Client: What is the target, and where does the binder sit?

Consultant: It is the asymmetrical bis(5'-nucleosyl)-tetraphosphatase of Macrostomum lignano. The modelled site spans a helix and neighbouring loops and strands. Every structure and binding outcome here comes from computation, with nothing measured.

Client: The target sequence is: MSPAVAASGIVIYRTVSAGVQYLLLHATIEEGLWTPPKGHVDPGEDLRQCAIRETVEECGLKEGADYRLVPDWVHAVSYVAFGKQKSVTYYLGQMSNPDAPIRLSDEHKDFAWCSIERAKELVKFKESIEVLQSAHQYIADMTAKSR

My starting antibody Fv, numbered sequentially along each chain, is: VH: EVQLQESGPSLVKPSQTLSLTCSVTGDSIKFQRWSWIRKFPGNKLEYMGYINYSGSTYYHPSLKSRISITRDTSKNQYYLQLNSVTTEDTATYYCASRKLSVWGAGTTVTVSS VL: DIVLTQSPATLSVTPGDSVSLSCRASQSVDEYLHWYQQKSHESPRLLIKYADELHSGIPSRFSGSGSGTDFTLSINSVETEDFGMYFCQQSSELPLTFGGGTKLEIK

Can I order heavy asparagine 52 to aspartate with light leucine 94 to tryptophan without worrying about losing binding?

Consultant: Yes, predicted binding improves. Heavy position 52, in CDR-H2, has no lasting target contact with either residue. In CDR-L3, Leu94 rests against target Pro43, whereas the larger tryptophan only grazes it. These contacts don't explain the gain, and neither swap can be credited alone. This candidate becomes the template, the design that further swaps build on.

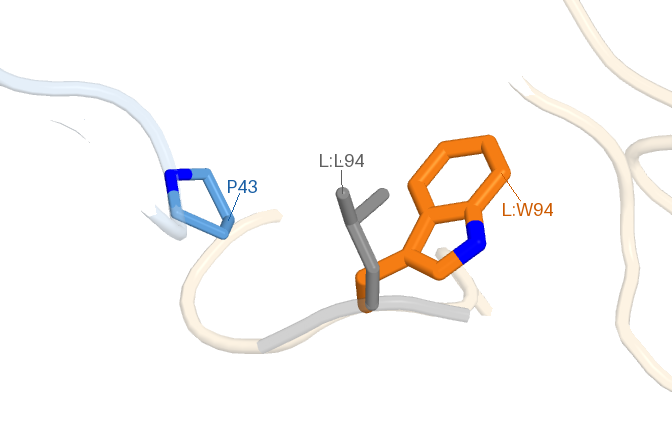
Light leucine 94 to tryptophan beside target Pro43, with the old side chain gray, the new one orange and target residues blue. In every panel, a dashed line is a polar contact in that particular model; the description keeps to bonds found in a majority of the models.

Client: Should heavy serine 101 to arginine with light tryptophan 94 to isoleucine be considered a gain-of-binding candidate?

Consultant: No, predicted binding is about the same. In CDR-H3, Ser101 skims target Asp106, while arginine forms a salt bridge with target Glu107. Light Ile94 settles against target Pro43. However, heavy Lys99 trades Glu107 for target Asp42, near the like-charged target Arg53, and light Tyr32 loses its hydrogen bond to the target Val41 backbone. Gains and losses may cancel. The template stays.

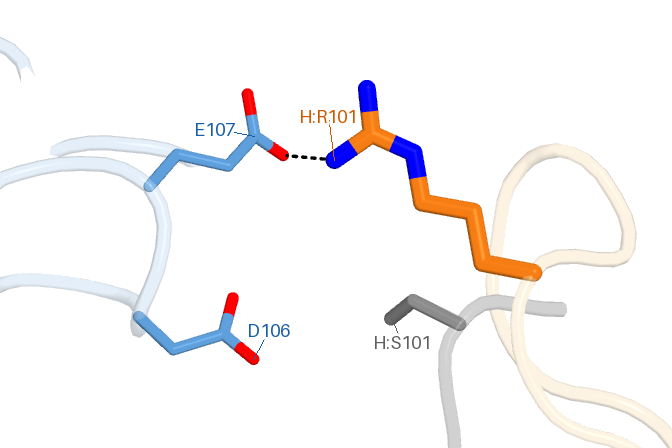
Heavy serine 101 to arginine, with target Asp106 and Glu107.

Client: I need a binder at least as good as the template. Does light aspartate 30 to methionine with light tyrosine 32 to valine clear that bar?

Consultant: Yes, it roughly matches it in the predictions, without replacing it. Both positions are in CDR-L1. Asp30 hardly reaches target Pro3, while methionine lies against target Val5. Val32 keeps the tyrosine's contact with Val5 but has no hydroxyl to bond with the target Val41 backbone. That bond may be dispensable, or the added nonpolar contact may compensate.

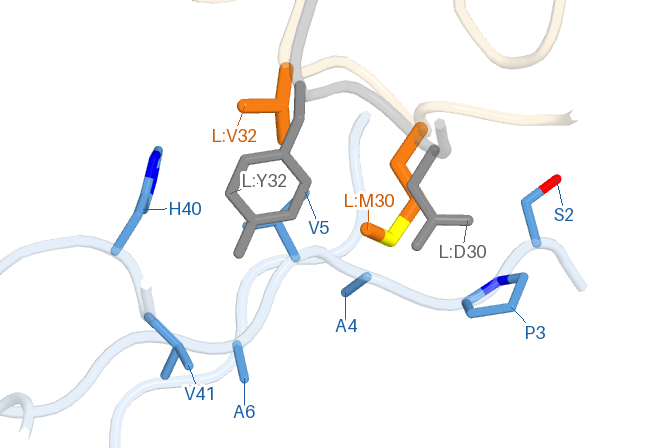
Light tyrosine 32 to valine and aspartate 30 to methionine, with target Pro3, Val5, His40 and Val41.

Client: Should I prioritize heavy arginine 98 to serine with light glutamate 31 to serine?

Consultant: No particular reason; computed binding hardly changes. Arg98, in CDR-H3, gives up salt bridges with target Glu54, Glu57 and Glu107, and Glu31, in CDR-L1, gives up its bridge with target Lys84. The short serines only brush the target. Meanwhile light Ser67 meets target Pro3, and light Trp94 leans on target Pro43 and hydrogen-bonds to its backbone, perhaps offsetting the losses. The template is unchanged.

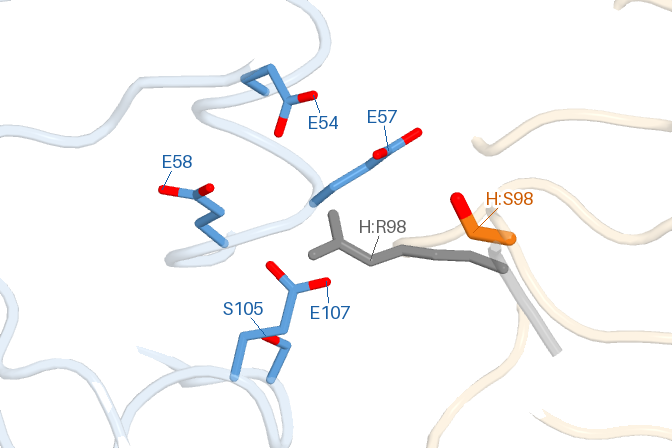
Heavy arginine 98 to serine, with target Glu54, Glu57 and Glu107.

Client: Could heavy lysine 30 to glutamate with heavy tryptophan 34 to serine weaken the interaction?

Consultant: Unlikely; it is predicted to strengthen it. In CDR-H1, Lys30 just reaches target Lys62, a like charge, whereas glutamate lies against it and forms a salt bridge. Position 34 makes no lasting target contact either way. CDR-H3 also changes partners: Arg98 leaves target Glu54 and Glu57 for Asp106, and Lys99 bridges to target Asp42, close to Arg53. The charge reversal is a plausible cause, though the swaps aren't separated. Both enter the template.

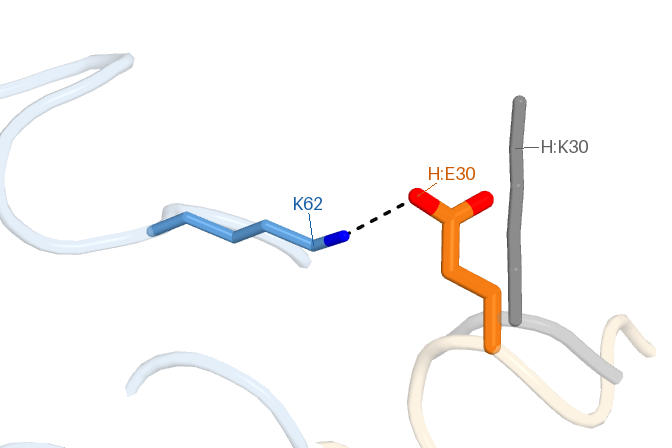
Heavy lysine 30 to glutamate, with target Lys62.

Client: For my report, what is the expected effect of heavy arginine 98 to tryptophan with light serine 91 to alanine?

Consultant: It is expected to diminish binding. Arg98 contacts target Ser105 and pairs with Asp106. The uncharged tryptophan lies against target Asp42 instead, and heavy Lys99 loses its bridge there, although it gains one to target Glu107 and heavy Arg33 gains one to Glu57. Light position 91, in CDR-L3, grazes target Pro43 either way. Since serine at 98 was tolerated on the earlier template, bulk among these acids may matter more than lost charge. Neither swap is kept.

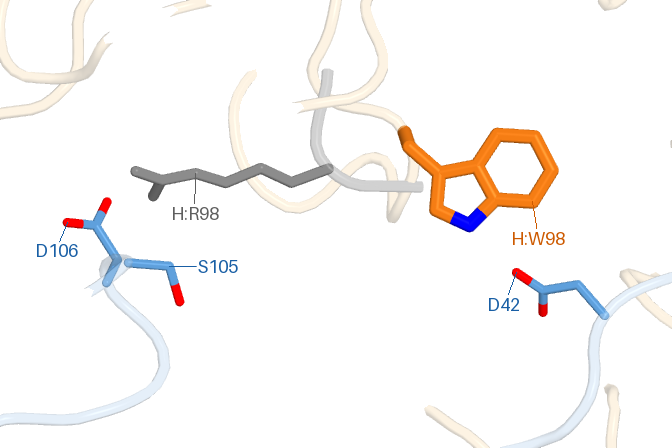
Heavy arginine 98 to tryptophan, with target Asp42, Ser105 and Asp106.

Client: Can I safely order heavy tyrosine 53 to asparagine with light glutamate 31 to alanine?

Consultant: No, predicted binding drops, so the template stands. Tyr53, in CDR-H2, covers target Arg53 and Val56 on the helix, while the smaller asparagine reaches only Val56. Light Ala31 loses the glutamate's contact with target Lys84, and light Tyr32 comes off target His40. An aromatic ring suits an arginine's flat, charged end, so its removal may contribute, but either swap could be responsible.

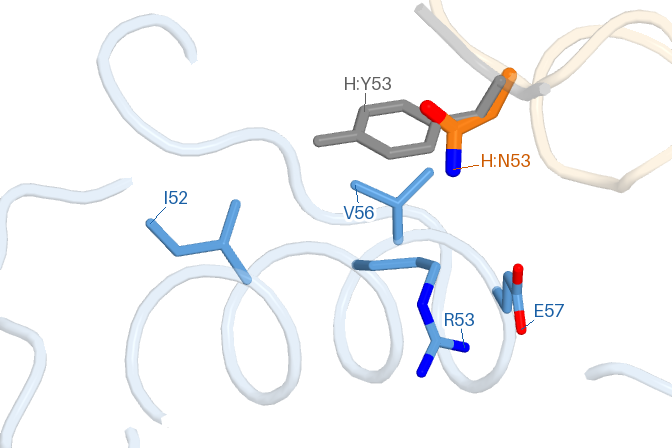
Heavy tyrosine 53 to asparagine, with target Arg53 and Val56.

Client: Would heavy arginine 33 to asparagine with light tyrosine 50 to serine count as a gain of binding?

Consultant: No, the predictions show a large loss. Arg33, in CDR-H1, bridges to target Asp42, which the short, neutral asparagine hardly reaches. Tyr50, in CDR-L2, rests on target His40, which serine only skims. Heavy Gln32 also loses its hydrogen bond to the target Glu57 backbone, and heavy Arg98 and Lys99 lose their bridges to target Asp106 and Asp42. Heavy Asp27 gains a bridge to target Arg103, but the wider network seems to loosen. The template stays.

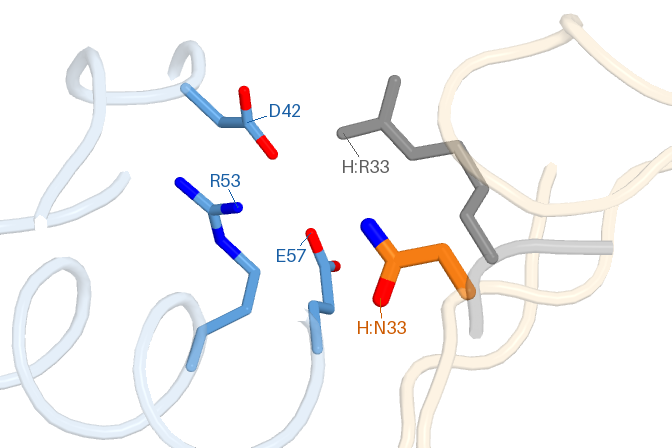
Heavy arginine 33 to asparagine, with target Asp42, Arg53 and Glu57.

Client: Is heavy valine 102 to aspartate with light tyrosine 32 to histidine at least as good as the template?

Consultant: Yes, about level in the predictions, though it isn't adopted. Val102, in CDR-H3, has no regular target contact, while aspartate brings a negative charge near target Asp106. Light His32 lies against target Val5, giving up the tyrosine's contact with His40 and bond to Val41. Heavy Gln32 loses its backbone bond too. The contacts don't explain why this costs so little.

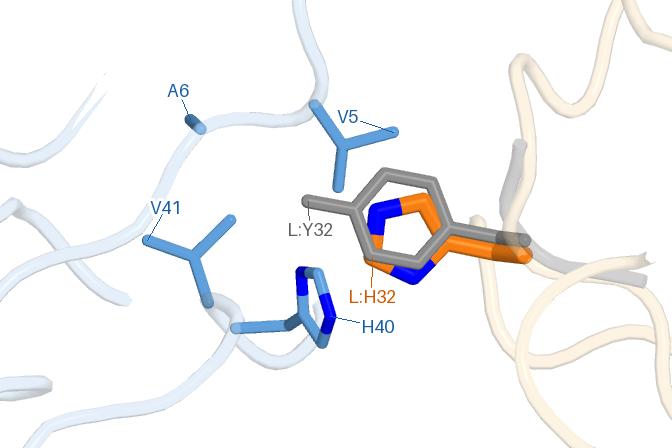
Light tyrosine 32 to histidine, with target Val5, His40 and Val41.

Client: Does light aspartate 52 to isoleucine with light serine 92 to isoleucine deserve priority?

Consultant: Not particularly; predicted binding is similar, and the template remains. In CDR-L2, isoleucine removes the salt bridge from Asp52 to target Lys84 and offers no contact in return. Position 92, in CDR-L3, brushes target Pro43 with either residue. Heavy Gln32's bond to target Glu57 and heavy Lys99's bridge to Asp42 also go. Evidently none of these links is essential in the models, perhaps because water competes for such polar groups.

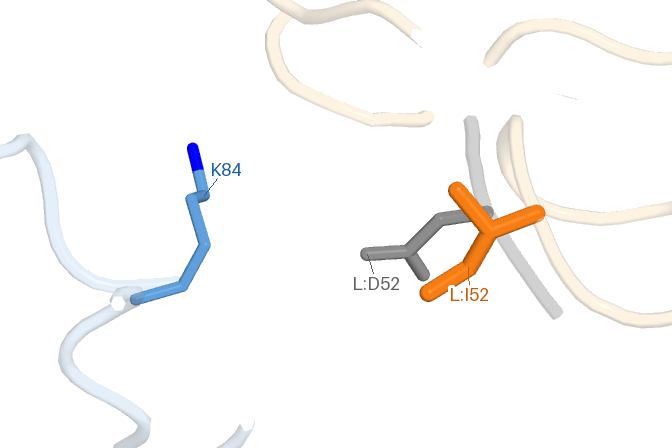
Light aspartate 52 to isoleucine, with target Lys84.

Client: Could light tyrosine 32 to leucine with light alanine 51 to asparagine weaken the interaction?

Consultant: Unlikely; it is predicted to stay similar. Leucine keeps the contact with target His40 and adds Val5, but cannot make the bond to Val41. Position 51, in CDR-L2, stays clear of the target, and heavy Lys99 loses its bridge to target Asp42. Valine, histidine and leucine at light 32 all meet Val5, suggesting that surface contact can stand in for the hydroxyl. The template is unchanged.

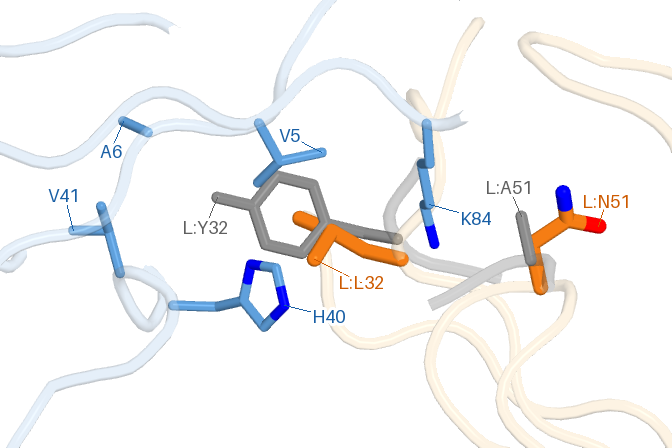
Light tyrosine 32 to leucine and alanine 51 to asparagine, with target Val5, His40 and Val41.

Client: Briefly, what should I expect from heavy phenylalanine 31 to glycine with light serine 92 to tyrosine?

Consultant: Expect weaker binding. Phe31, in CDR-H1, nestles among target Val56, Gly60, Lys62 and Arg103. Glycine has no side chain to fill that space, and heavy Gln32 loses its backbone bond. Light Tyr92, like the serine, only grazes target Pro43. Heavy Asp27 gains a bridge to target Arg103 and light Tyr32 meets Val41, apparently without making up the difference. The missing ring is the likelier cause, though it isn't isolated. Neither swap is kept.

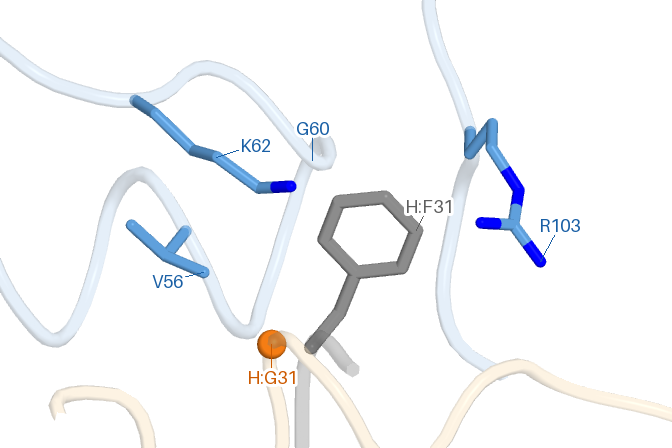
Heavy phenylalanine 31 to glycine, with target Val56, Gly60, Lys62 and Arg103.

Client: Can I order heavy arginine 33 to histidine with light glutamate 31 to threonine without risking binding?

Consultant: No, predicted binding falls, and the template holds. Histidine lies against target Arg53 and hydrogen-bonds to Glu57, but the bridge to Asp42 is gone. Light Thr31 loses contact with target Lys84. Heavy Gln32's backbone bond, heavy Arg98's bridge to target Asp106 and light Tyr32's contact with His40 also disappear. Both candidates lacking Arg33 do worse, which suggests that its reach and charge matter, although each carries another swap.

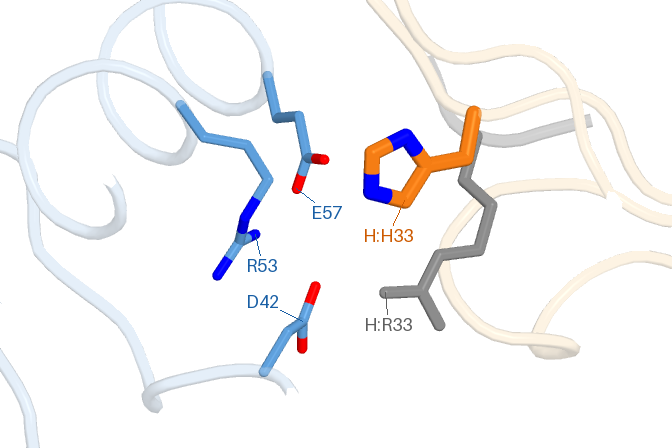
Heavy arginine 33 to histidine, with target Asp42, Arg53 and Glu57.

Client: Is light serine 91 to phenylalanine with light glutamate 93 to threonine a gain-of-binding candidate?

Consultant: No, it is predicted to lose binding. In CDR-L3, Ser91 skims target Pro43, while phenylalanine presses against both Asp42 and Pro43. Position 93 only brushes Pro43 either way, and light Tyr32 shifts its packing from target His40 to Val41. A nonpolar ring may be a poor neighbour for Asp42. Alanine at 91 also appears in a weaker candidate, so losing the serine's hydroxyl could matter too. The template stays.

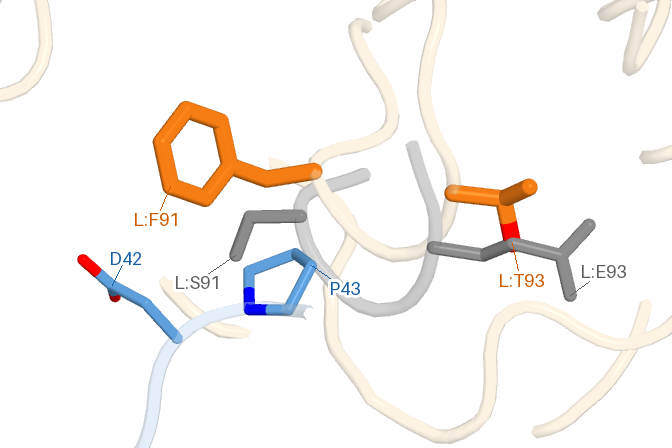
Light serine 91 to phenylalanine and glutamate 93 to threonine, with target Asp42 and Pro43.

Client: Which design comes out best overall?

Consultant: The template carrying heavy lysine 30 to glutamate, heavy tryptophan 34 to serine, heavy asparagine 52 to aspartate and light leucine 94 to tryptophan. It is predicted to bind far better than the start, with a confidently modelled interface.

Its sequence is: VH: EVQLQESGPSLVKPSQTLSLTCSVTGDSIEFQRSSWIRKFPGNKLEYMGYIDYSGSTYYHPSLKSRISITRDTSKNQYYLQLNSVTTEDTATYYCASRKLSVWGAGTTVTVSS VL: DIVLTQSPATLSVTPGDSVSLSCRASQSVDEYLHWYQQKSHESPRLLIKYADELHSGIPSRFSGSGSGTDFTLSINSVETEDFGMYFCQQSSEWPLTFGGGTKLEIK

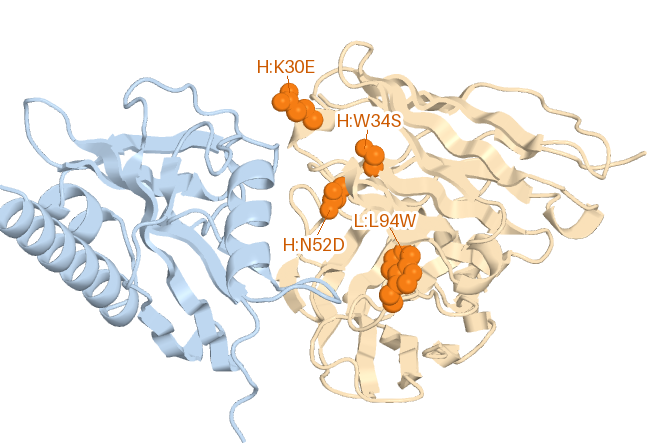
The whole final complex, with the target pale blue, the binder pale orange and side chains that differ from the start as orange spheres.

Client: So what does this target want from a binder?

Consultant: The predictions favor aromatic rings at heavy 31 and 53 against the target helix around Val56, and at light 50 against target His40. They also favor matched charges: an acid at heavy 30 for target Lys62, arginine at heavy 33 for target Asp42, and basic CDR-H3 residues facing target Asp42, Glu54 and Asp106. Light Lys49 and Glu53 add bridges to target Glu107 and Lys86, though no swap probes them. Light 32, 52 and 94 appear more forgiving.

Because the swaps come in pairs, these single-position preferences are inferences. On that basis, avoid shrinking the aromatics at heavy 31, heavy 53 and light 50, removing heavy Arg33, or placing bulky rings beside target Asp42 from heavy 98 or light 91.